Mutations in a nanobody directed at a Leptospira phosphohydrolase

The target is a phosphohydrolase from Leptospira, possibly a single domain of it.

Target sequence: MKTNKTEARIYNFQEDIETLFQDWEKESKRNLIDYKFHVYRVWNLCLKLANINESNDQELFRILAITSAFHDSEYFIYRNWDYLEPSNIKLKNYLESIGLSHQSNLASLCLMNHHLMKVYRGPHFRVVESFRKADLIDFPGIRRHGIDPYFLKQLRIEYPYMNFRIIVWWETIKQFLKSPFSGLPMLRKNPYLLTIKD

Starting nanobody, numbered sequentially like the target: EVQLVESGGGLVQAGGFLRLSCELRGSTFSFYPMAWFRQAPGKEREFVAGMGARPRYAEFVKGRFTISRDNAKSTVYLQMSSLKPEDTAIYFCARASRNRLGTDESDYDYWGRGTQVTVSS

Modelled complex:
Amino acid sequence: MKTNKTEARIYNFQEDIETLFQDWEKESKRNLIDYKFHVYRVWNLCLKLANINESNDQELFRILAITSAFHDSEYFIYRNWDYLEPSNIKLKNYLESIGLSHQSNLASLCLMNHHLMKVYRGPHFRVVESFRKADLIDFPGIRRHGIDPYFLKQLRIEYPYMNFRIIVWWETIKQFLKSPFSGLPMLRKNPYLLTIKD
Amino acid sequence: EVQLVESGGGLVQAGGFLRLSCELRGSTFSFYPMAWFRQAPGKEREFVAGMGARPRYAEFVKGRFTISRDNAKSTVYLQMSSLKPEDTAIYFCARASRNRLGTDESDYDYWGRGTQVTVSS
């Protein structure tokens, strides 16, 4: 069977992502390119895992891009280690401002549970779990279960890691040196699950 | 009506530089990836550089060209340096689909008239 040159569809431009990052870079005076590449990788992975594209669900296609942009934004823009709640507030405000507040609960569940190290088993399971897995797959050392190796290879050519892994490691070390007994957010028992009620 | 307006072409000596501009009219620039292609006489049109979420360059550019954009002016720029006679071509600006910028002509739905770049030896 012939695999043709139109193999993996990688979406490499999204207007909400680009607009948000342009504003964030201007406001923060930071170069956010490593985080933006992470956002595009997570978005594409999530779309693949959830079987969503620009044709079969235009609204969710857009919502997941916006959610990807916000999911770690307070950390990468402001170095806020307690970033989940502030990022979620800004996500909901943004969705309201563009007339998509009816999707706020789904987007918030994706954002607030993306750190979870175990399978998500709550409302909107298919999409929220796909988002959690997408972020996990993009994190170093995690196995790539359920993703076509060719798709992943193409995605990493389009959006290389560059300094992203170094940034994450350096900030992790700095947090440990600052507060060695509180541990890392991903190592804390049961990262947030109780802020959002269905 | 969508329109792409190129400018900045001209005659330059080898080793020189030029800055091409492409303004997107009739649409919101920040929502569309844009690219530059070129066509030398007797040759097929080829991808030069594109600006979507990040810059993308054809291999022959080898760091000599830089693409950038100004969303306030709905304009994309191609800064060309270390120009060689083989860079002589008509340079075309093109607009890609909303969510995908590629290197194939078929990925682009609107094209400018082109601007001539001539590099003398």
């Amino acid at each position: 069977m012939k695999t043709n040159k139109t193999e993996a569809r990688i979406y490499n431009f999204q207007e909400d992502i680009e607009t948000l990052f342009q504003d964030w870079e201007k406001e923060s005076k930071r170069n956010l390119i490593d985080y933006k590449f992470h956002v595009y990788r997570v978005w594409n992975l999530c779309l693949k895992l959830a079987n969503i594209n620009e044709s079969n669900d235009q609204e969710l296609f857009r919502i997941l891009a916006i959610t990807s942009a916000f999911h770690d934004s307070e950390y990468f823009i402001y170095r806020n280690w307690d970033y989940l709640e502030p990022s979620n507030i800004k996500l909901k405000n943004y969705l309201e401002s563009i007339g998509l507040s009816h999707q706020s609960n789904l987007a918030s569940l994706c954002l607030m549970n993306h750190h979870l190290m175990k399978v998500y088993r709550g409302p909107h399971f298919r999409v929220v779990e796909s988002f959690r897995k997408a972020d996990l797959i993009d994190f170093p050392g995690i196995r790539r279960h359920g993703i076509d190796p060719y798709f992943l290879k193409q995605l990493r050519i389009e959006y290389p890691y560059m300094n992203f892994r170094i940034i994450v490691w350096w900030e992790t070390i700095k947090q440990f040196l600052k507060s060695p007994f509180s541990g890392l957010p991903m190592l804390r028992k049961n990262p947030y699950l109780l802020t959002i009620k269905d | 009506e969508v329109q792409l307006v190129e400018s900045g072409g001209g005659l330059v000596q080898a080793g020189g530089f030029l800055r091409l501009s492409c303004e997107l009219r009739g649409s919101t620039f920040s929502f569309y990836p844009m690219a530059w292609f070129r066509q030398a006489p007797g040759k097929e049109r080829e991808f030069v550089a594109g600006m979507g979420a990040r810059p993308r360059y054809a291999e022959f550019v080898k760091g000599r060209f830089t693409i950038s954009r100004d969303n306030a002016k709905s304009t994309v720029y191609l800064q060309m340096s270390s120009l060689k006679p083989e860079d002589t071509a008509i340079y075309f600006c093109a607009r890609a689909s909303r969510n995908r910028l590629g290197t194939d002509e078929s990925d682009y739905d609107y094209w400018g008239r082109g601007t001539q770049v001539t590099v003398s030896s």

All structures and binding effects described here are computed, not measured.

Design 1 introduces F31P and P33T into CDR1 and is predicted to destabilize the complex severely. In the starting nanobody, F31 rests against target E15 and P33 against target F13, but the variant cannot be placed reliably. Losing an aromatic side chain while relocating a proline may reshape the loop. The starting sequence remains the current lead.

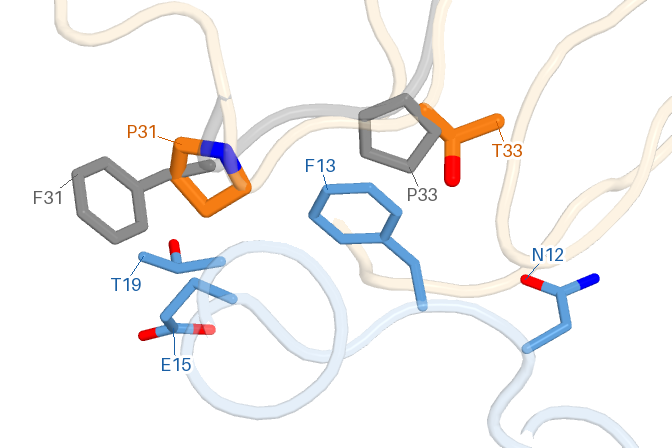
F31P and P33T are overlaid on the earlier pose near target N12, F13, E15 and T19, with old side chains gray, new ones orange and target residues blue. In every panel, a dashed line is a polar contact in that particular model; the text goes by what most predictions agree on, which may be fewer bonds.

Design 2 combines G52A in CDR2 with N99Y and L101I in CDR3, and is predicted to stabilize the complex. Y99 keeps the asparagine's backbone hydrogen bonds to target N12 and F13 and its packing against Y11 and F61, while also reaching Q14 and E54 and hydrogen bonding to E15. Binder A52 only grazes the target, and I101 retains a backbone bond to N12. The larger ring may explain the gain, but the pose also shifts and no mutation is tested alone. All three carry forward in the current lead.

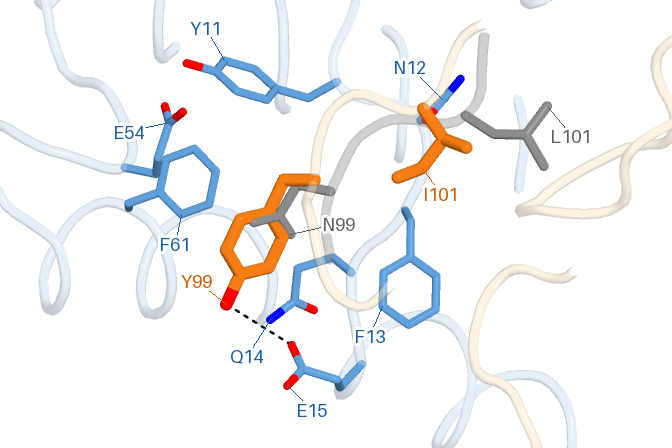
N99Y and L101I are shown with target Y11, N12, F13, Q14, E15, E54 and F61.

Design 3, with F31P, P33D and Y99H, is predicted to be strongly destabilizing. No dependable pose emerges. The mutations remove the phenylalanine lying against target E18, T19 and Q22, put a charge where proline met F13, and shrink the ring at binder position 99. Any of these could be responsible.

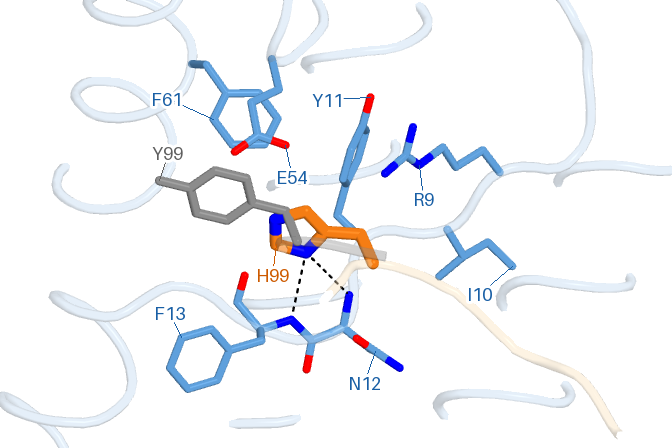
Y99H is shown with target residues R9 through F13, E54 and F61.

Design 4 makes R56Y in CDR2 and R100N and I101L in CDR3, with predicted stabilization of the complex. Binder R56 had only brushed target N12, whereas Y56 lies against E158 and hydrogen bonds to it. N100 preserves contact with target R9 and Y11 and adds a hydrogen bond to the I10 backbone. Removing a positive charge beside R9 may also help. The restored L101 keeps the backbone bond to N12, and the pose shifts to seat binder A52 against N12 and F13. This design becomes the current lead.

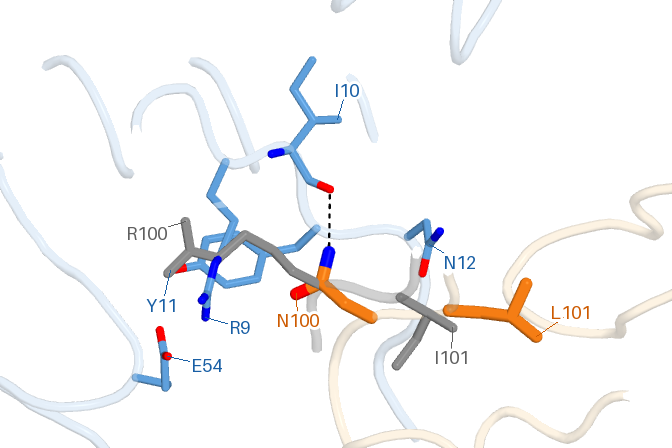
R100N and I101L appear beside target R9, I10, Y11, N12 and E54.

Design 5 carries S30A, A52Q and R98H, and a large destabilization is predicted. The variant has no reliable placement. Binder S30 and R98 make only marginal contact in the current lead, but A52 sits directly against target N12 and F13, where glutamine may be too large.

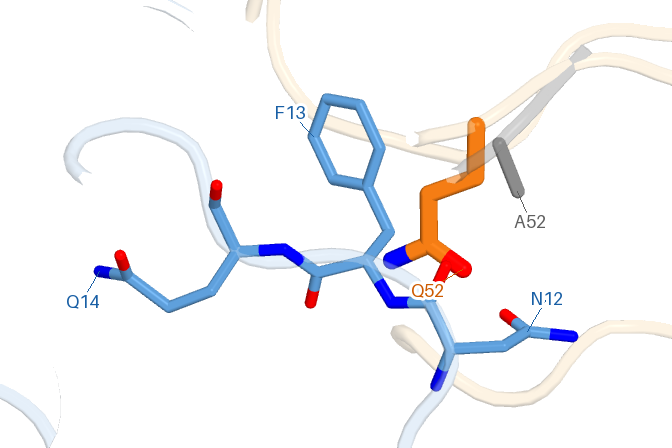
A52Q is overlaid on the earlier pose beside target N12, F13 and Q14.

Design 6 pairs S30N with P33L and is predicted to destabilize the complex. N30 makes fuller contact with target E15 than serine did, and L33 still meets F13. However, binder A52 loses its contact with F13, F31 with E15, and Y99 with Y11. The bulkier leucine may disturb its neighbors, and gains elsewhere, including a salt bridge from binder R54 to target E158, evidently do not compensate.

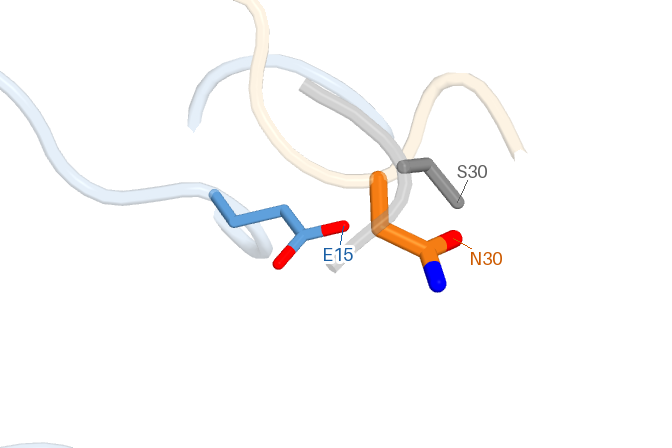
S30N is shown next to target E15.

In design 7, Y32F, P33I and L101Y are predicted to destabilize the complex greatly. Binder Y32 scarcely reaches target F13, P33 rests on it, and L101 binds N12 through its backbone. Larger side chains at 33 and 101 could crowd this target loop, but without a trustworthy pose the cause is unresolved.

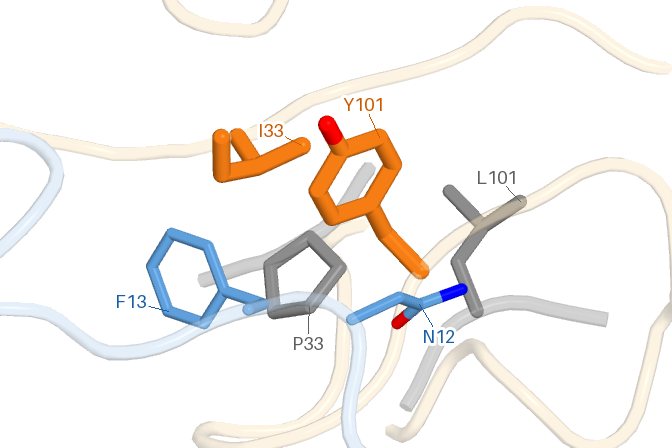
L101Y and P33I are shown with target N12 and F13.

Design 8 introduces S30Y, Y32N and Y99N, and the prediction is a less stable complex. Y30 finds no steady partner, and N32 stays peripheral. N99 touches target F13 but lacks the tyrosine's packing against Y11, E54 and F61 and its backbone bonds, while binder N100 trades its bond to I10 for one to N12. Asparagine made those backbone bonds in the starting nanobody, so their loss probably depends on the surrounding residues too.

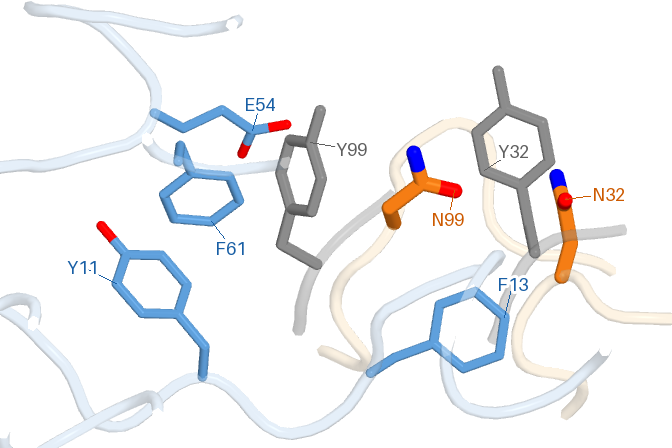
Y99N and Y32N are shown with target Y11, F13, E54 and F61.

Design 9 alters CDR1 with F29Y, F31V and P33V, which together are predicted to be destabilizing. Y29 gains contact with target E15, V31 exchanges E15 for E18, and both valines touch F13. In CDR3, binder Y99 loses its packing against Y11 and its backbone bond to N12, suggesting that CDR1 influences how the neighboring loop sits.

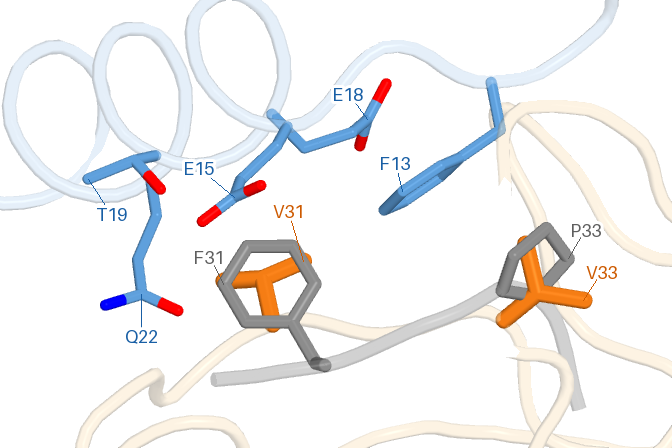
F31V and P33V appear with target F13, E15, E18, T19 and Q22.

For design 10, comprising S30T, A53P and R98Y, the predicted destabilization is large. No reliable pose is found. In the current lead, the backbone of binder A53 hydrogen bonds to target N12 and K36, and the residue nestles against Y40 and Y159. Proline lacks an amide hydrogen and restricts the backbone, making it a plausible cause, although the other mutations may contribute.

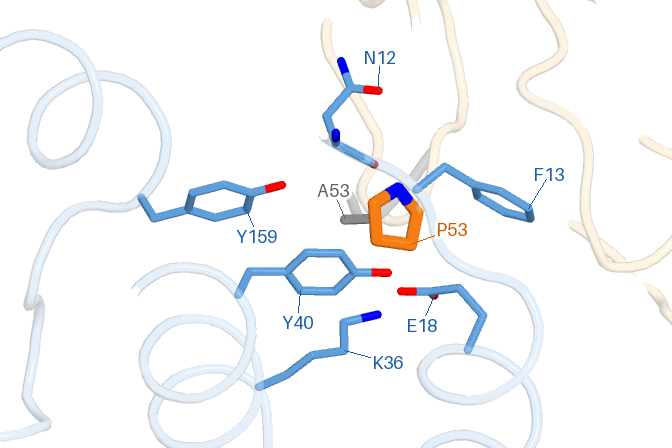
A53P is overlaid on the earlier pose among target N12, F13, E18, K36, Y40 and Y159.

Design 11 combines A52Q, Y56H and L101H and is predicted to destabilize the complex sharply. As in design 5, a variant with glutamine at binder position 52 cannot be placed with confidence, consistent with limited room beside target N12 and F13. The shorter histidine at 56 may also miss the tyrosine's hydrogen bond to E158.

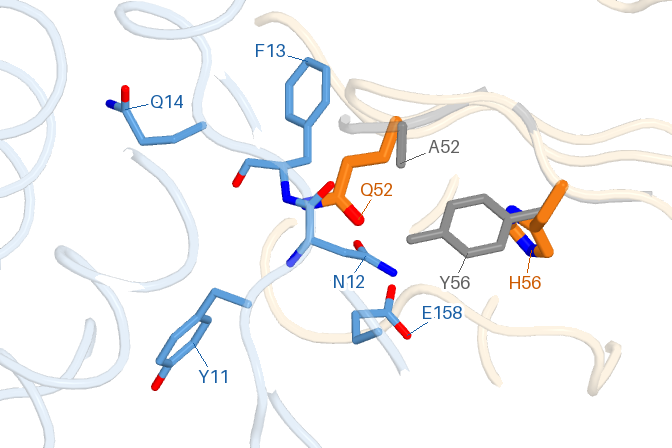
A52Q and Y56H are overlaid on the earlier pose with target Y11 through Q14 and E158.

Design 12 makes P33A and Y56G, for a predicted major loss of stability. Its binding geometry is uncertain. Alanine offers a smaller nonpolar surface to target F13, while glycine removes the entire side chain that engaged E158 and may loosen CDR2.

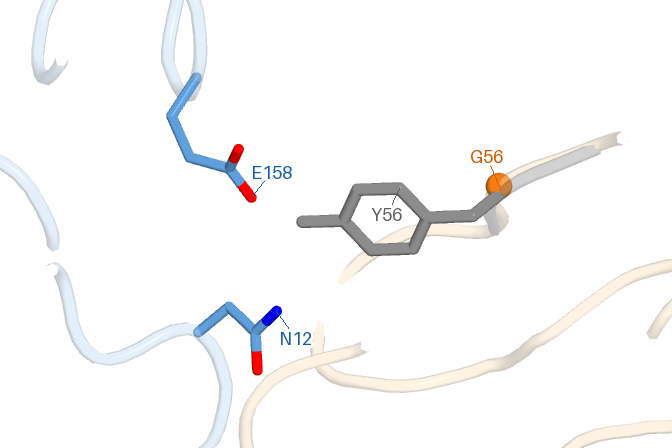
Y56G is overlaid on the earlier pose near target N12 and E158.

With Y56R, Y99M and N100F, design 13 is predicted to be far less stable as a complex than the current lead. It yields no credible pose. The mutations replace the side chains that engage target E158, cover Y11 and F61, and bond to the I10 backbone. Earlier designs accommodate R56, so that reversion alone is an unlikely explanation.

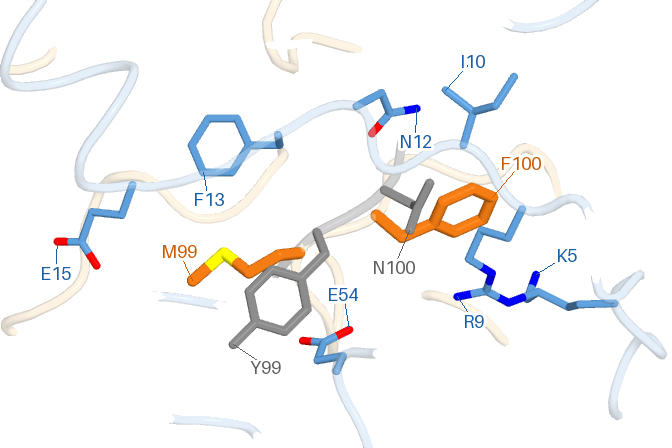
Y99M and N100F are shown with target K5, R9, I10, N12, F13, E15 and E54.

Design 14 introduces Y32R, P33Y and Y99E and is predicted to destabilize the complex heavily. R32 forms a salt bridge with target E15, and Y33 maintains contact with F13. E99 still touches F61 and makes a backbone hydrogen bond to target E54, but loses Y11 and the backbone pairing with N12 and F13. Binder N100 also releases I10. A carboxylate probably suits this aromatic patch poorly, especially beside the acidic E54.

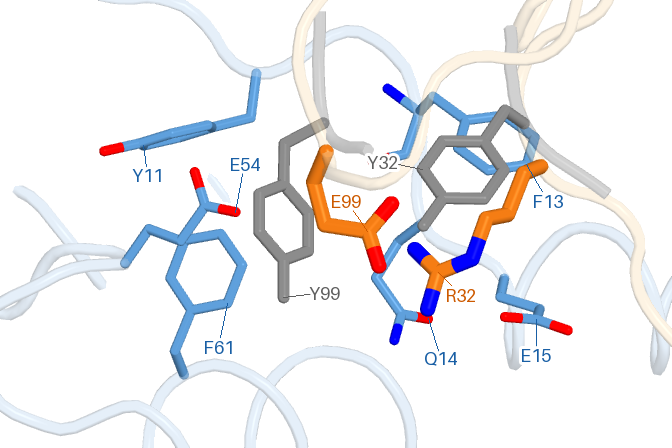
Y99E and Y32R appear with target Y11, F13, Q14, E15, E54 and F61.

Design 15 pairs P33A with A53G and is predicted to stabilize the complex. A33 retains contact with target F13. G53 gives up packing against Y40 and Y159 but preserves the backbone bonds to N12 and K36. Binder R54 now reaches Y159 and Y99 regains Q14, while N100 loses Y11. Smaller residues may let the loops settle more comfortably, though the contacts do not fully explain the gain. The presence of P33A here points to Y56G as the likelier liability in design 12. Both new mutations are kept.

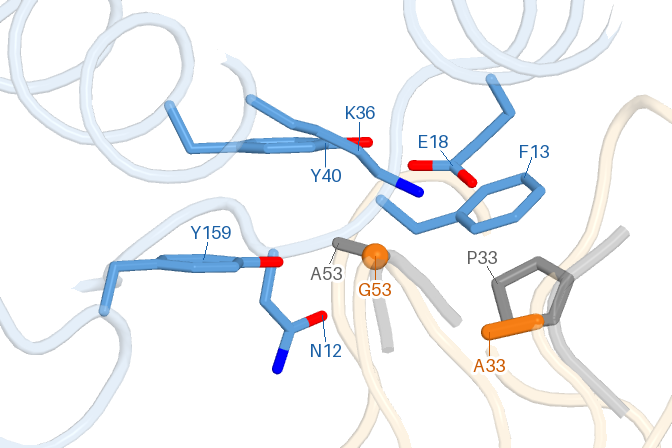
A53G and P33A are shown with target N12, F13, E18, K36, Y40 and Y159.

Design 15 is the best overall, with a confidently modelled interface and a complex predicted to be much more stable than the starting one. It carries P33A, G52A, A53G, R56Y, N99Y and R100N.

Final sequence: EVQLVESGGGLVQAGGFLRLSCELRGSTFSFYAMAWFRQAPGKEREFVAGMAGRPYYAEFVKGRFTISRDNAKSTVYLQMSSLKPEDTAIYFCARASRYNLGTDESDYDYWGRGTQVTVSS

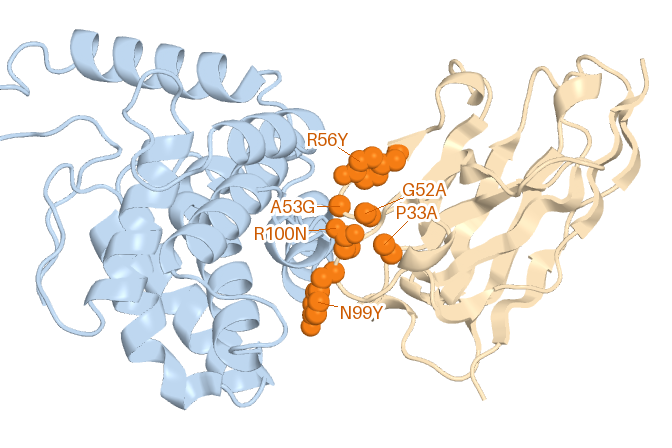
The final complex is shown with the target pale blue, the binder pale orange and side chains that differ from the start as orange spheres.

The predictions favor a binder that grips the target's R9 to Q14 loop through backbone hydrogen bonds, from binder positions 53, 99 and 101 to N12 and from 99 to F13. Around this core they favor tyrosine at 99 against target Y11, Q14, E54 and F61, asparagine at 100 for the I10 backbone, and tyrosine at 56 for E158. Small residues suit 33, 52 and 53, and leucine or isoleucine is accommodated at 101. At the margins, binder F31 and R98 engage target E15, R54 meets F37, E158 and Y159, and D104 and D107 form salt bridges with K5.

The predictions disfavor designs with larger or charged residues at 33, glutamine at 52, proline at 31 or 53, or loss of either tyrosine at 56 and 99. These preferences are inferred from combined mutations, and added peripheral contacts do not appear to make up for disturbing the hold on N12 and F13.